Nanobody mutations against a DUF3577 protein

A glutamate on a helix, held by hydrogen bonds from the backbone of the binder's CDR3 loop, marks this site on the DUF3577 domain-containing protein of Enterobacterales. The binder is a 117-residue nanobody. All structures and outcomes here are computed predictions, and none comes from an assay.

Target sequence: MTTHTERKYFDLHTRGLGYVNRLRTVTPKKGSPFMACTIAALRGTVSEPEYTYIDVRVYNAQAVSLLEGCQDALEKKQKVLIAFSIGDIYPECFTYQAGPKKDQCGCSIKGRLIKITTIKIDGHEVYREGAGESQPTDA

Starting nanobody: EVQLVESGGGLVQPGRSLTLSCAASGFTFSVTKMGWYRQAPGKQRELVAAIFLRITKYADSVKGRFTISRDNAKNSIYLQMNSLRPEDTALYYCAALLTLLSKKIYWGQGTQVTVSS

Folding the sequences together gives this model.
């Protein structure tokens, strides 16, 4: 017997691996503060990787806690690699207000960080969703 | 409601060892950065040790003598304090760093450690 479940939201989701950059708290003029970062999402071949940069807002409490814990690593310039799920990507265009590109158009990809399933710091896995969290792995 | 309950403090002689415990509730323990802080009379509260997932950090004054650990099954962190010195005398606090958004550190009540002859 199959039950049809009504969806309340569309599922435009993008998943991948990417490096966390520019982790910060944003305090808008209207609305509540939120966490934001830039994901350098890996694309192409493993031997010749390329990056797509996605500016994300982070609202999910577990994702916020995980990224907060990585702040020390980021300040030390360590590589923080996450397996992510990002929702609702869209382009946001702007005009440079100063500098050599003044009055030129720019564009950034925006999204909402829904979930983090793994974290590696300098190649070492420090988090995996659903792992036996009560099991220490000391040798 | 966030609760942090420290235990294990006391009066000990220099060179001896002591283990502090902190039982936590009211948040997702396993993904939350936790720590031990201390405050000696007339001084500012200072970080002693922190733990996030499998990553630990220590103040220089305690490195090699103190060890922080966590037990996710018991929602607890511990501080093993070896080779205690009189300058380790302080009120020791368990802390949880829950969000950048709230900029809120949740503190326990503190447990006193006194290292004296």
């Amino acid at each position: 017997m199959t039950t049809h479940t009504e969806r309340k939201y569309f599922d435009l989701h993008t998943r991948g691996l990417g490096y966390v950059n520019r982790l910060r708290t944003v305090t808008p003029k209207k609305g509540s503060p939120f966490m934001a970062c830039t994901i350098a999402a890996l694309r192409g071949t493993v031997s010749e990787p390329e990056y797509t940069y996605i500016d994300v807002r982070v609202y999910n409490a577990q994702a916020v806690s995980l990224l907060e814990g990585c702040q020390d690593a980021l300040e030390k310039k360590q590589k923080v690699l996450i397996a992510f799920s990002i929702g609702d990507i869209y382009p946001e265009c702007f005009t440079y207000q100063a500098g050599p590109k003044k009055d030129q158009c720019g564009c950034s990809i925006k999204g909402r960080l829904i979930k983090i399933t793994t974290i590696k710091i300098d190649g070492h896995e420090v988090y995996r969703e659903g792992a036996g969290e009560s099991q220490p792995t000391d040798a | 409601e966030v609760q942090l309950v420290e235990s294990g403090g006391g009066l000990v002689q220099p060179g001896r060892s002591l283990t502090l415990s902190c039982a936590a509730s009211g948040f997702t323990f396993s993904v939350t950065k936790m720590g031990w802080y201390r405050q000696a009379p007339g001084k500012q509260r200072e970080l002693v040790a922190a733990i996030f997932l499998r990553i630990t950090k220590y103040a220089d004054s305690v490195k090699g003598r103190f060890t922080i650990s966590r037990d996710n099954a018991k929602n607890s962190i511990y501080l093993q304090m070896n080779s205690l010195r009189p300058e380790d005398t302080a009120l020791y606090y368990c802390a949880a760093l829950l969000t950048l958004l709230s900029k809120k550190i949740y503190w326990g009540q503190g447990t006193q450690v006194t290292v004296s002859s």

Numbering runs sequentially along each chain, not by an antibody scheme. The glutamate is target E68, and the backbone reaching it belongs to binder T99 and L100. Binder V31, F52 and L53 gather around target L66, binder L53 and I55 meet target V126, and binder K33 forms a salt bridge with target D72. Each mutant is made from the current lead, initially this starting nanobody, and compared with it.

What happens when the binder takes F to L at position 52 and L to P at position 100? F52, in CDR2, rests on target L66, G69 and C70, while L100 lies against target M35 and E68.

Result: The predicted effect is strongly negative. No reliable pose emerges, so new contacts cannot be read. Leucine removes a flat ring and proline removes a backbone NH, and either loss could be responsible.

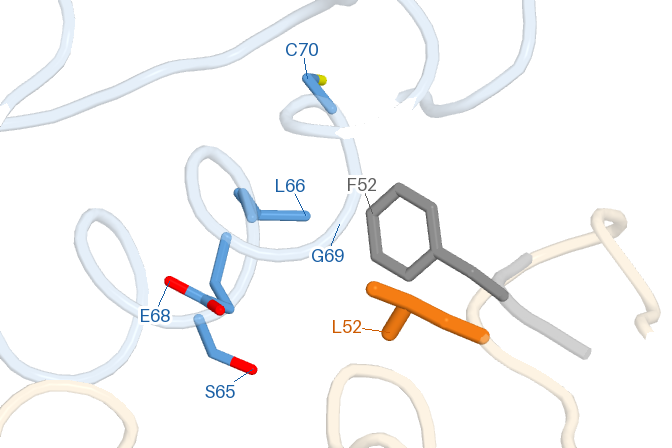
F to L at binder position 52, with the old side chain in gray, the new one in orange, and target S65, L66, E68, G69 and C70 in blue. In every panel, a dashed line is a polar contact in that particular model; a bond that most other predictions lack is treated as absent in the text.

How does L to R at position 98 fare? This CDR3 leucine only grazes target E68.

Result: The mutation is predicted to stabilize the complex, and this mutant becomes the current lead. R98 lightly touches target S65 and E68, and binder L101 gains a backbone hydrogen bond to E68. A positive charge probably suits this acidic neighbor better than a hydrocarbon does.

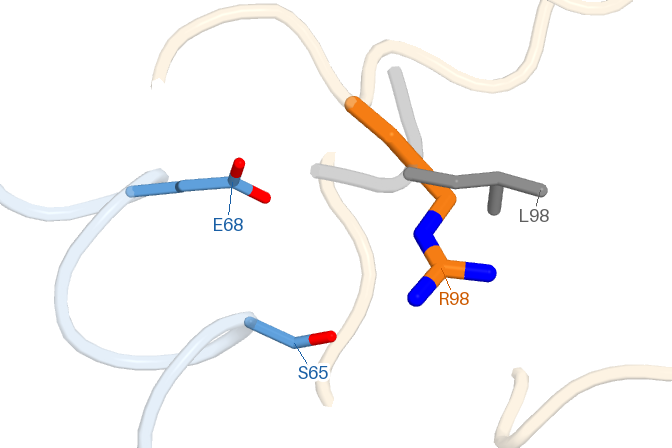
L to R at binder position 98, beside target S65 and E68.

What follows from F to N at position 52? The phenylalanine covers target L66, G69 and C70.

Result: Asparagine is predicted to destabilize the complex greatly, and the binder cannot be placed with confidence. Target G69 has no side chain, so it likely leaves a shallow patch that a broad ring covers and a small polar amide cannot.

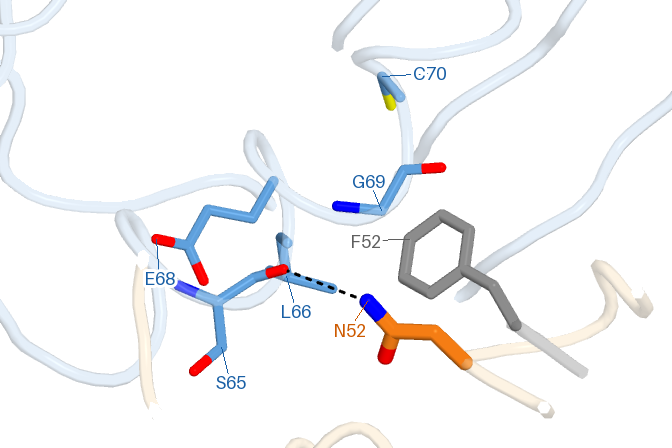
F to N at binder position 52, near target L66, G69 and C70.

What does V to W at position 31 do? This CDR1 valine sits against target Q62, S65 and L66.

Result: The predicted effect is large and negative. W31 keeps only Q62, and the binder shifts. Its R54 gains target V126, but its F52 loses target C70 and its L53 loses V126. The indole appears too bulky to fit without displacing CDR2.

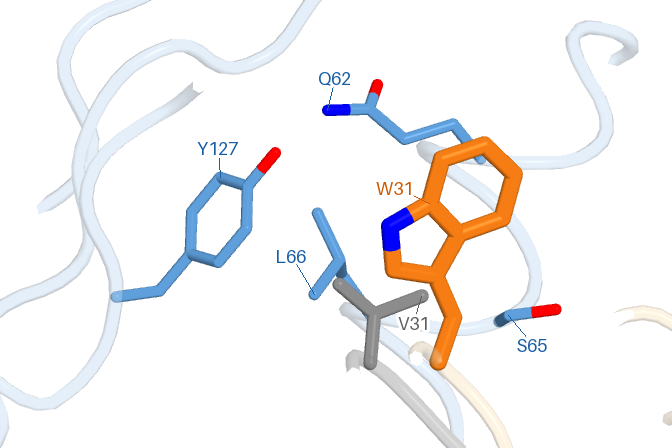
V to W at binder position 31, with target Q62, S65, L66 and Y127.

What comes of pairing R to Y at position 54 with L to F at position 97? R54, in CDR2, hydrogen bonds to the backbone of target E125, while L97, in CDR3, has no consistent partner.

Result: Predicted binding is about the same, and neither mutation is kept. Y54 lies against target Q135 and P136, F97 brushes target E68, and binder T99 gains a backbone hydrogen bond to E68. These contacts may merely offset the lost bond.

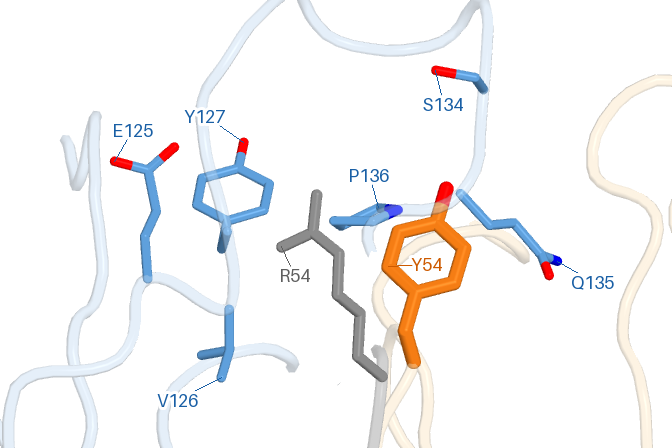
R to Y at binder position 54, with target E125, V126, Q135 and P136.

How does the complex respond to T to V at position 99? In the current lead, the threonine makes only slight contact with target E68.

Result: The predicted effect is negative. V99 still skims E68, but the pose moves, and binder L100 loses its contacts with target L23 and M35 and its backbone hydrogen bond to target T25. Position 99 may matter through how it sets up its neighbor in the loop.

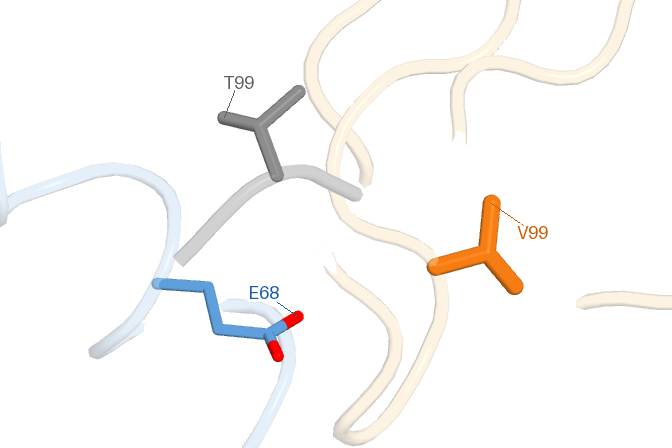
T to V at binder position 99 near target E68, with the old binder overlaid on the new pose.

What about T to Y at position 32 together with T to G at position 99? T32, in CDR1, just reaches target S65, as T99 does target E68.

Result: The pair is predicted to destabilize the complex severely, leaving no dependable pose. Tyrosine could crowd the helix and glycine could loosen CDR3, but their effects cannot be separated.

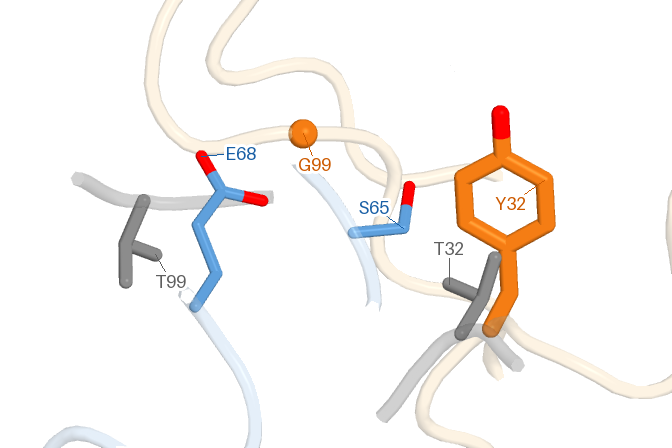
T to Y at binder position 32 and T to G at position 99, with target S65 and E68.

Where do F to V at position 27 and L to M at position 100 lead? F27, in CDR1, has no lasting target contact. L100 touches target L23, M35 and E68, and its backbone bonds to target T25 and E68.

Result: The predicted effect is neutral, so the current lead stays. V27 also lacks a partner. M100 keeps the leucine's contacts and adds target R24 and Q71, while binder R98 gains a salt bridge with E68. Methionine seems an adequate hydrophobic substitute.

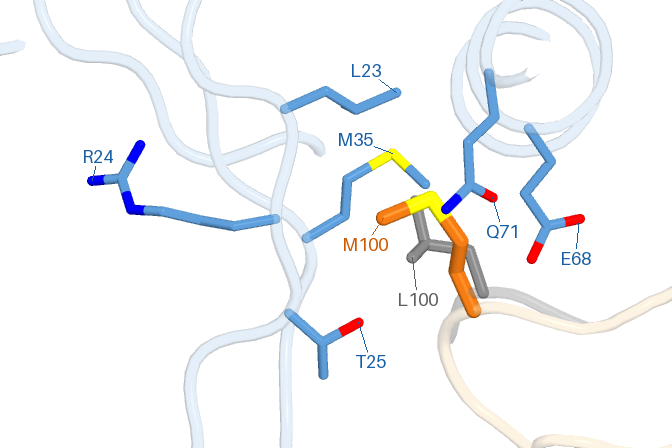
L to M at binder position 100, among target L23, R24, T25, M35, E68 and Q71.

What is the effect of F to W at position 27 with R to Q at position 98? F27 has no regular partner, and R98 lightly touches target S65 and E68.

Result: Together they are predicted to destabilize the complex. The contacts look unchanged at both positions and do not explain it. Losing the charge near E68 is a plausible cause, though the tryptophan cannot be excluded.

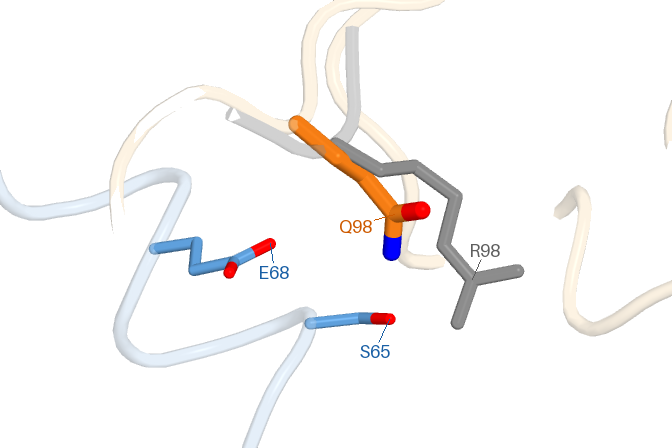
R to Q at binder position 98, beside target S65 and E68.

What happens with S to Y at position 102? This CDR3 serine has only a glancing contact with target E68.

Result: The predicted effect is strongly positive, and Y102 joins R98 in the current lead. The tyrosine brushes target V64 and E68, and binder T99 gains a backbone hydrogen bond to E68. Such light contacts hardly explain so large a gain, but the ring may help steady the loop.

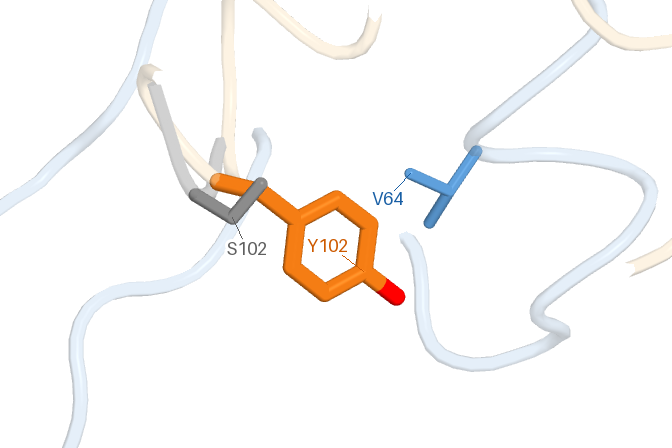
S to Y at binder position 102, next to target V64.

How does L to T at position 100 compare? The leucine now nestles among target L23, M35, E68 and Q71, with backbone hydrogen bonds to target T25 and E68.

Result: Threonine is predicted to destabilize the complex. It keeps both bonds, and binder R54 gains one to the target E125 backbone, but the contacts with L23 and Q71 go. A shorter, more polar side chain probably underfills this spot.

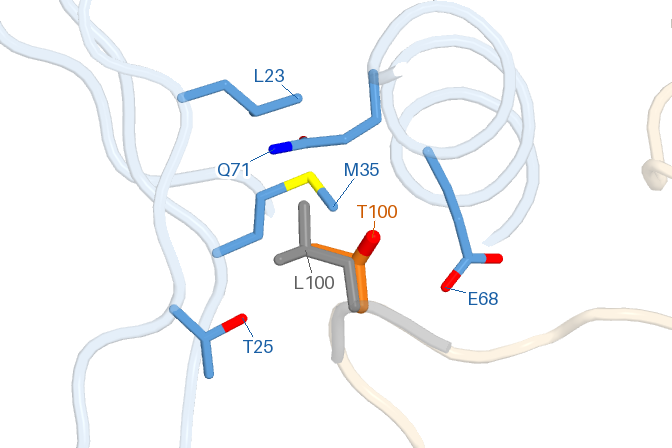
L to T at binder position 100, with target L23, T25, M35, E68 and Q71.

And what of L to P at position 100? It replaces the same leucine, with the same packing and backbone bonds.

Result: Here the predicted effect is sharply negative. P100 touches only target E68 and Q71 and makes neither backbone bond. Binder T99 and L101 lose theirs to E68 too, although binder R98 gains its salt bridge. Proline's missing NH and short, rigid ring likely spoil bonding and packing at once.

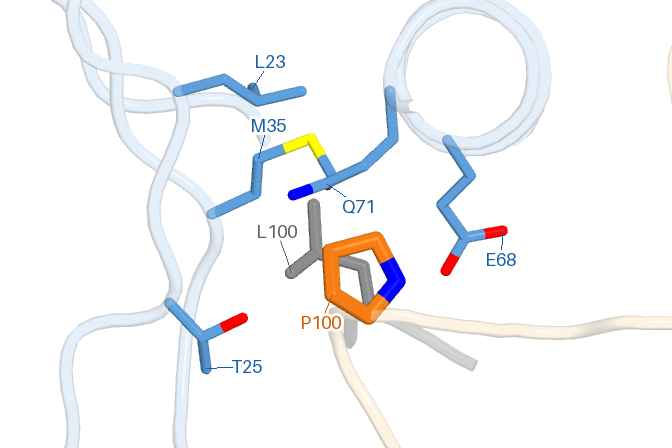
L to P at binder position 100, with target L23, T25, M35, E68 and Q71.

What does R to Y at position 54 do by itself? In the current lead, the arginine only skims target E125, V126 and T137.

Result: Predicted stability is essentially unchanged, and the mutation is not carried forward. Y54 finds no steady partner, suggesting that the arginine's light contacts contribute little.

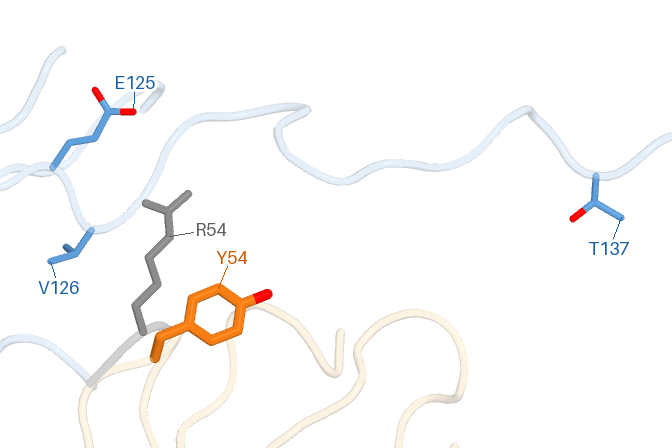
R to Y at binder position 54, near target E125, V126 and T137.

How does V to I at position 31 turn out? The valine meets target Q62, S65 and L66.

Result: The mutation is predicted to leave stability about level, and valine stays. I31 keeps those contacts and adds target Y127, while binder R98 gains bonds to target S65 and E68. There seems to be room for one more carbon, but no reward for it.

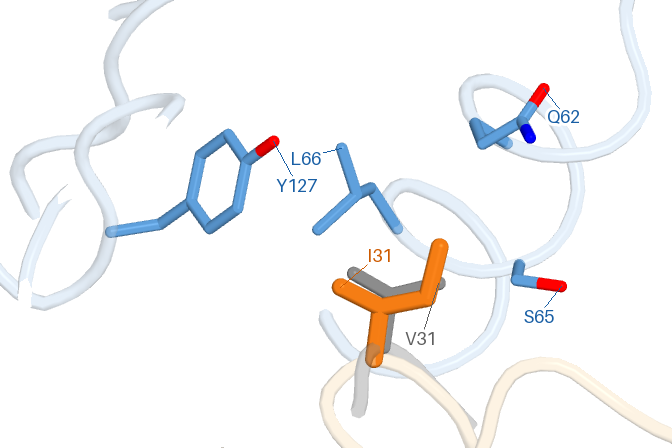
V to I at binder position 31, with target Q62, S65, L66 and Y127.

What follows from L to H at position 100? The leucine contacts target L23, M35, E68 and Q71, and bonds to T25 and E68 through its backbone.

Result: The predicted effect is negative. H100 keeps those neighbors, adds target R24 and hydrogen bonds to T25. Binder R54 and R98 gain polar contacts, while binder L101 loses its backbone bond to E68. A polar ring probably suits L23 and M35 less well, however much it touches.

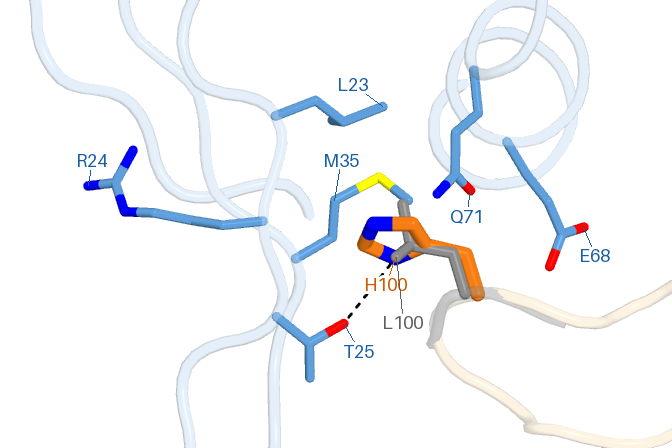
L to H at binder position 100, among target L23, R24, T25, M35, E68 and Q71.

What comes of T to D at position 28 with R to S at position 54? T28, in CDR1, has no consistent contact, and R54 grazes target E125, V126 and T137.

Result: The pair is predicted to stabilize the complex, and both enter the current lead. D28 hydrogen bonds to target Q62, and S54 just reaches V126. Binder R98 gains a hydrogen bond to target S65 and a salt bridge with target E68. The Q62 bond may help, but neither mutation is tried alone, so neither can take the credit.

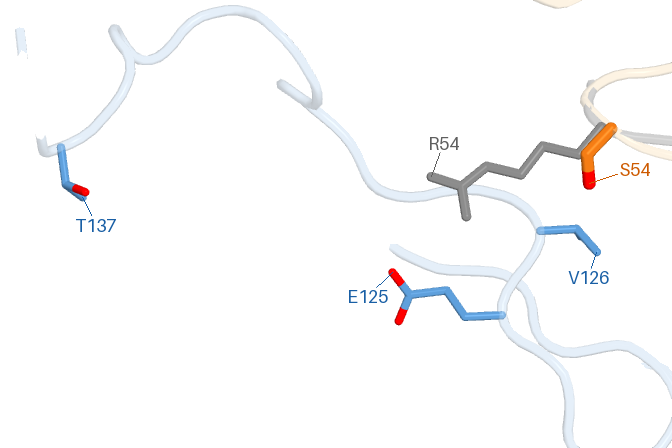
R to S at binder position 54, near target E125, V126 and T137.

How do L to I at position 97 and T to P at position 99 fare together? L97 lightly touches target E68, and the T99 backbone hydrogen bonds to it.

Result: The predicted effect is roughly nil, and the current lead stands. I97 still brushes E68, while P99 and binder R98 now press against it. That packing may make up for the backbone bonds to E68 lost at positions 99 and 100.

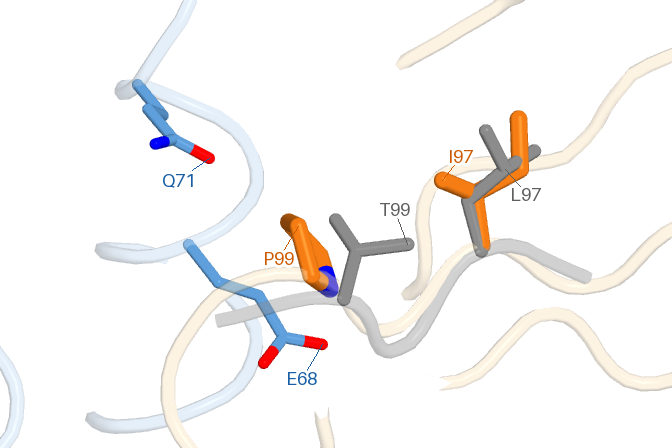
T to P at binder position 99 and L to I at position 97, with target E68 and Q71.

The best design overall carries T to D at position 28, R to S at position 54, L to R at position 98 and S to Y at position 102. Its interface is modelled with confidence, and its predicted binding is far better than that of the start.

Final sequence: EVQLVESGGGLVQPGRSLTLSCAASGFDFSVTKMGWYRQAPGKQRELVAAIFLSITKYADSVKGRFTISRDNAKNSIYLQMNSLRPEDTALYYCAALRTLLYKKIYWGQGTQVTVSS

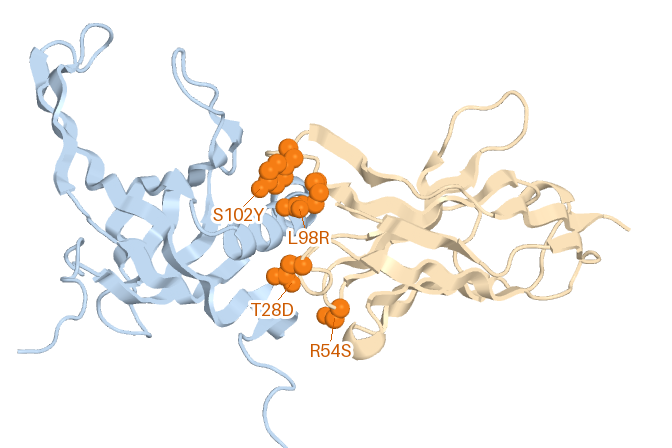
The whole final complex, with the target in pale blue, the binder in pale orange and the side chains that differ from the start as orange spheres.

Against this target, the predictions favor a CDR3 that surrounds target E68 with backbone hydrogen bonds, a positive side chain at position 98 and a tyrosine at 102. Position 100 does best with leucine or methionine reaching target L23 and M35. Along the helix, they favor phenylalanine at binder position 52 over target L66, G69 and C70, and a compact hydrophobic residue at 31. The best design also keeps binder K33 against target D72 and binder L53 and I55 against target V126, all untested, and pairs aspartate at 28 with serine at 54. The changes to avoid are a bulky ring at 31, a small polar residue at 52, valine at 99, and threonine, histidine or especially proline at 100.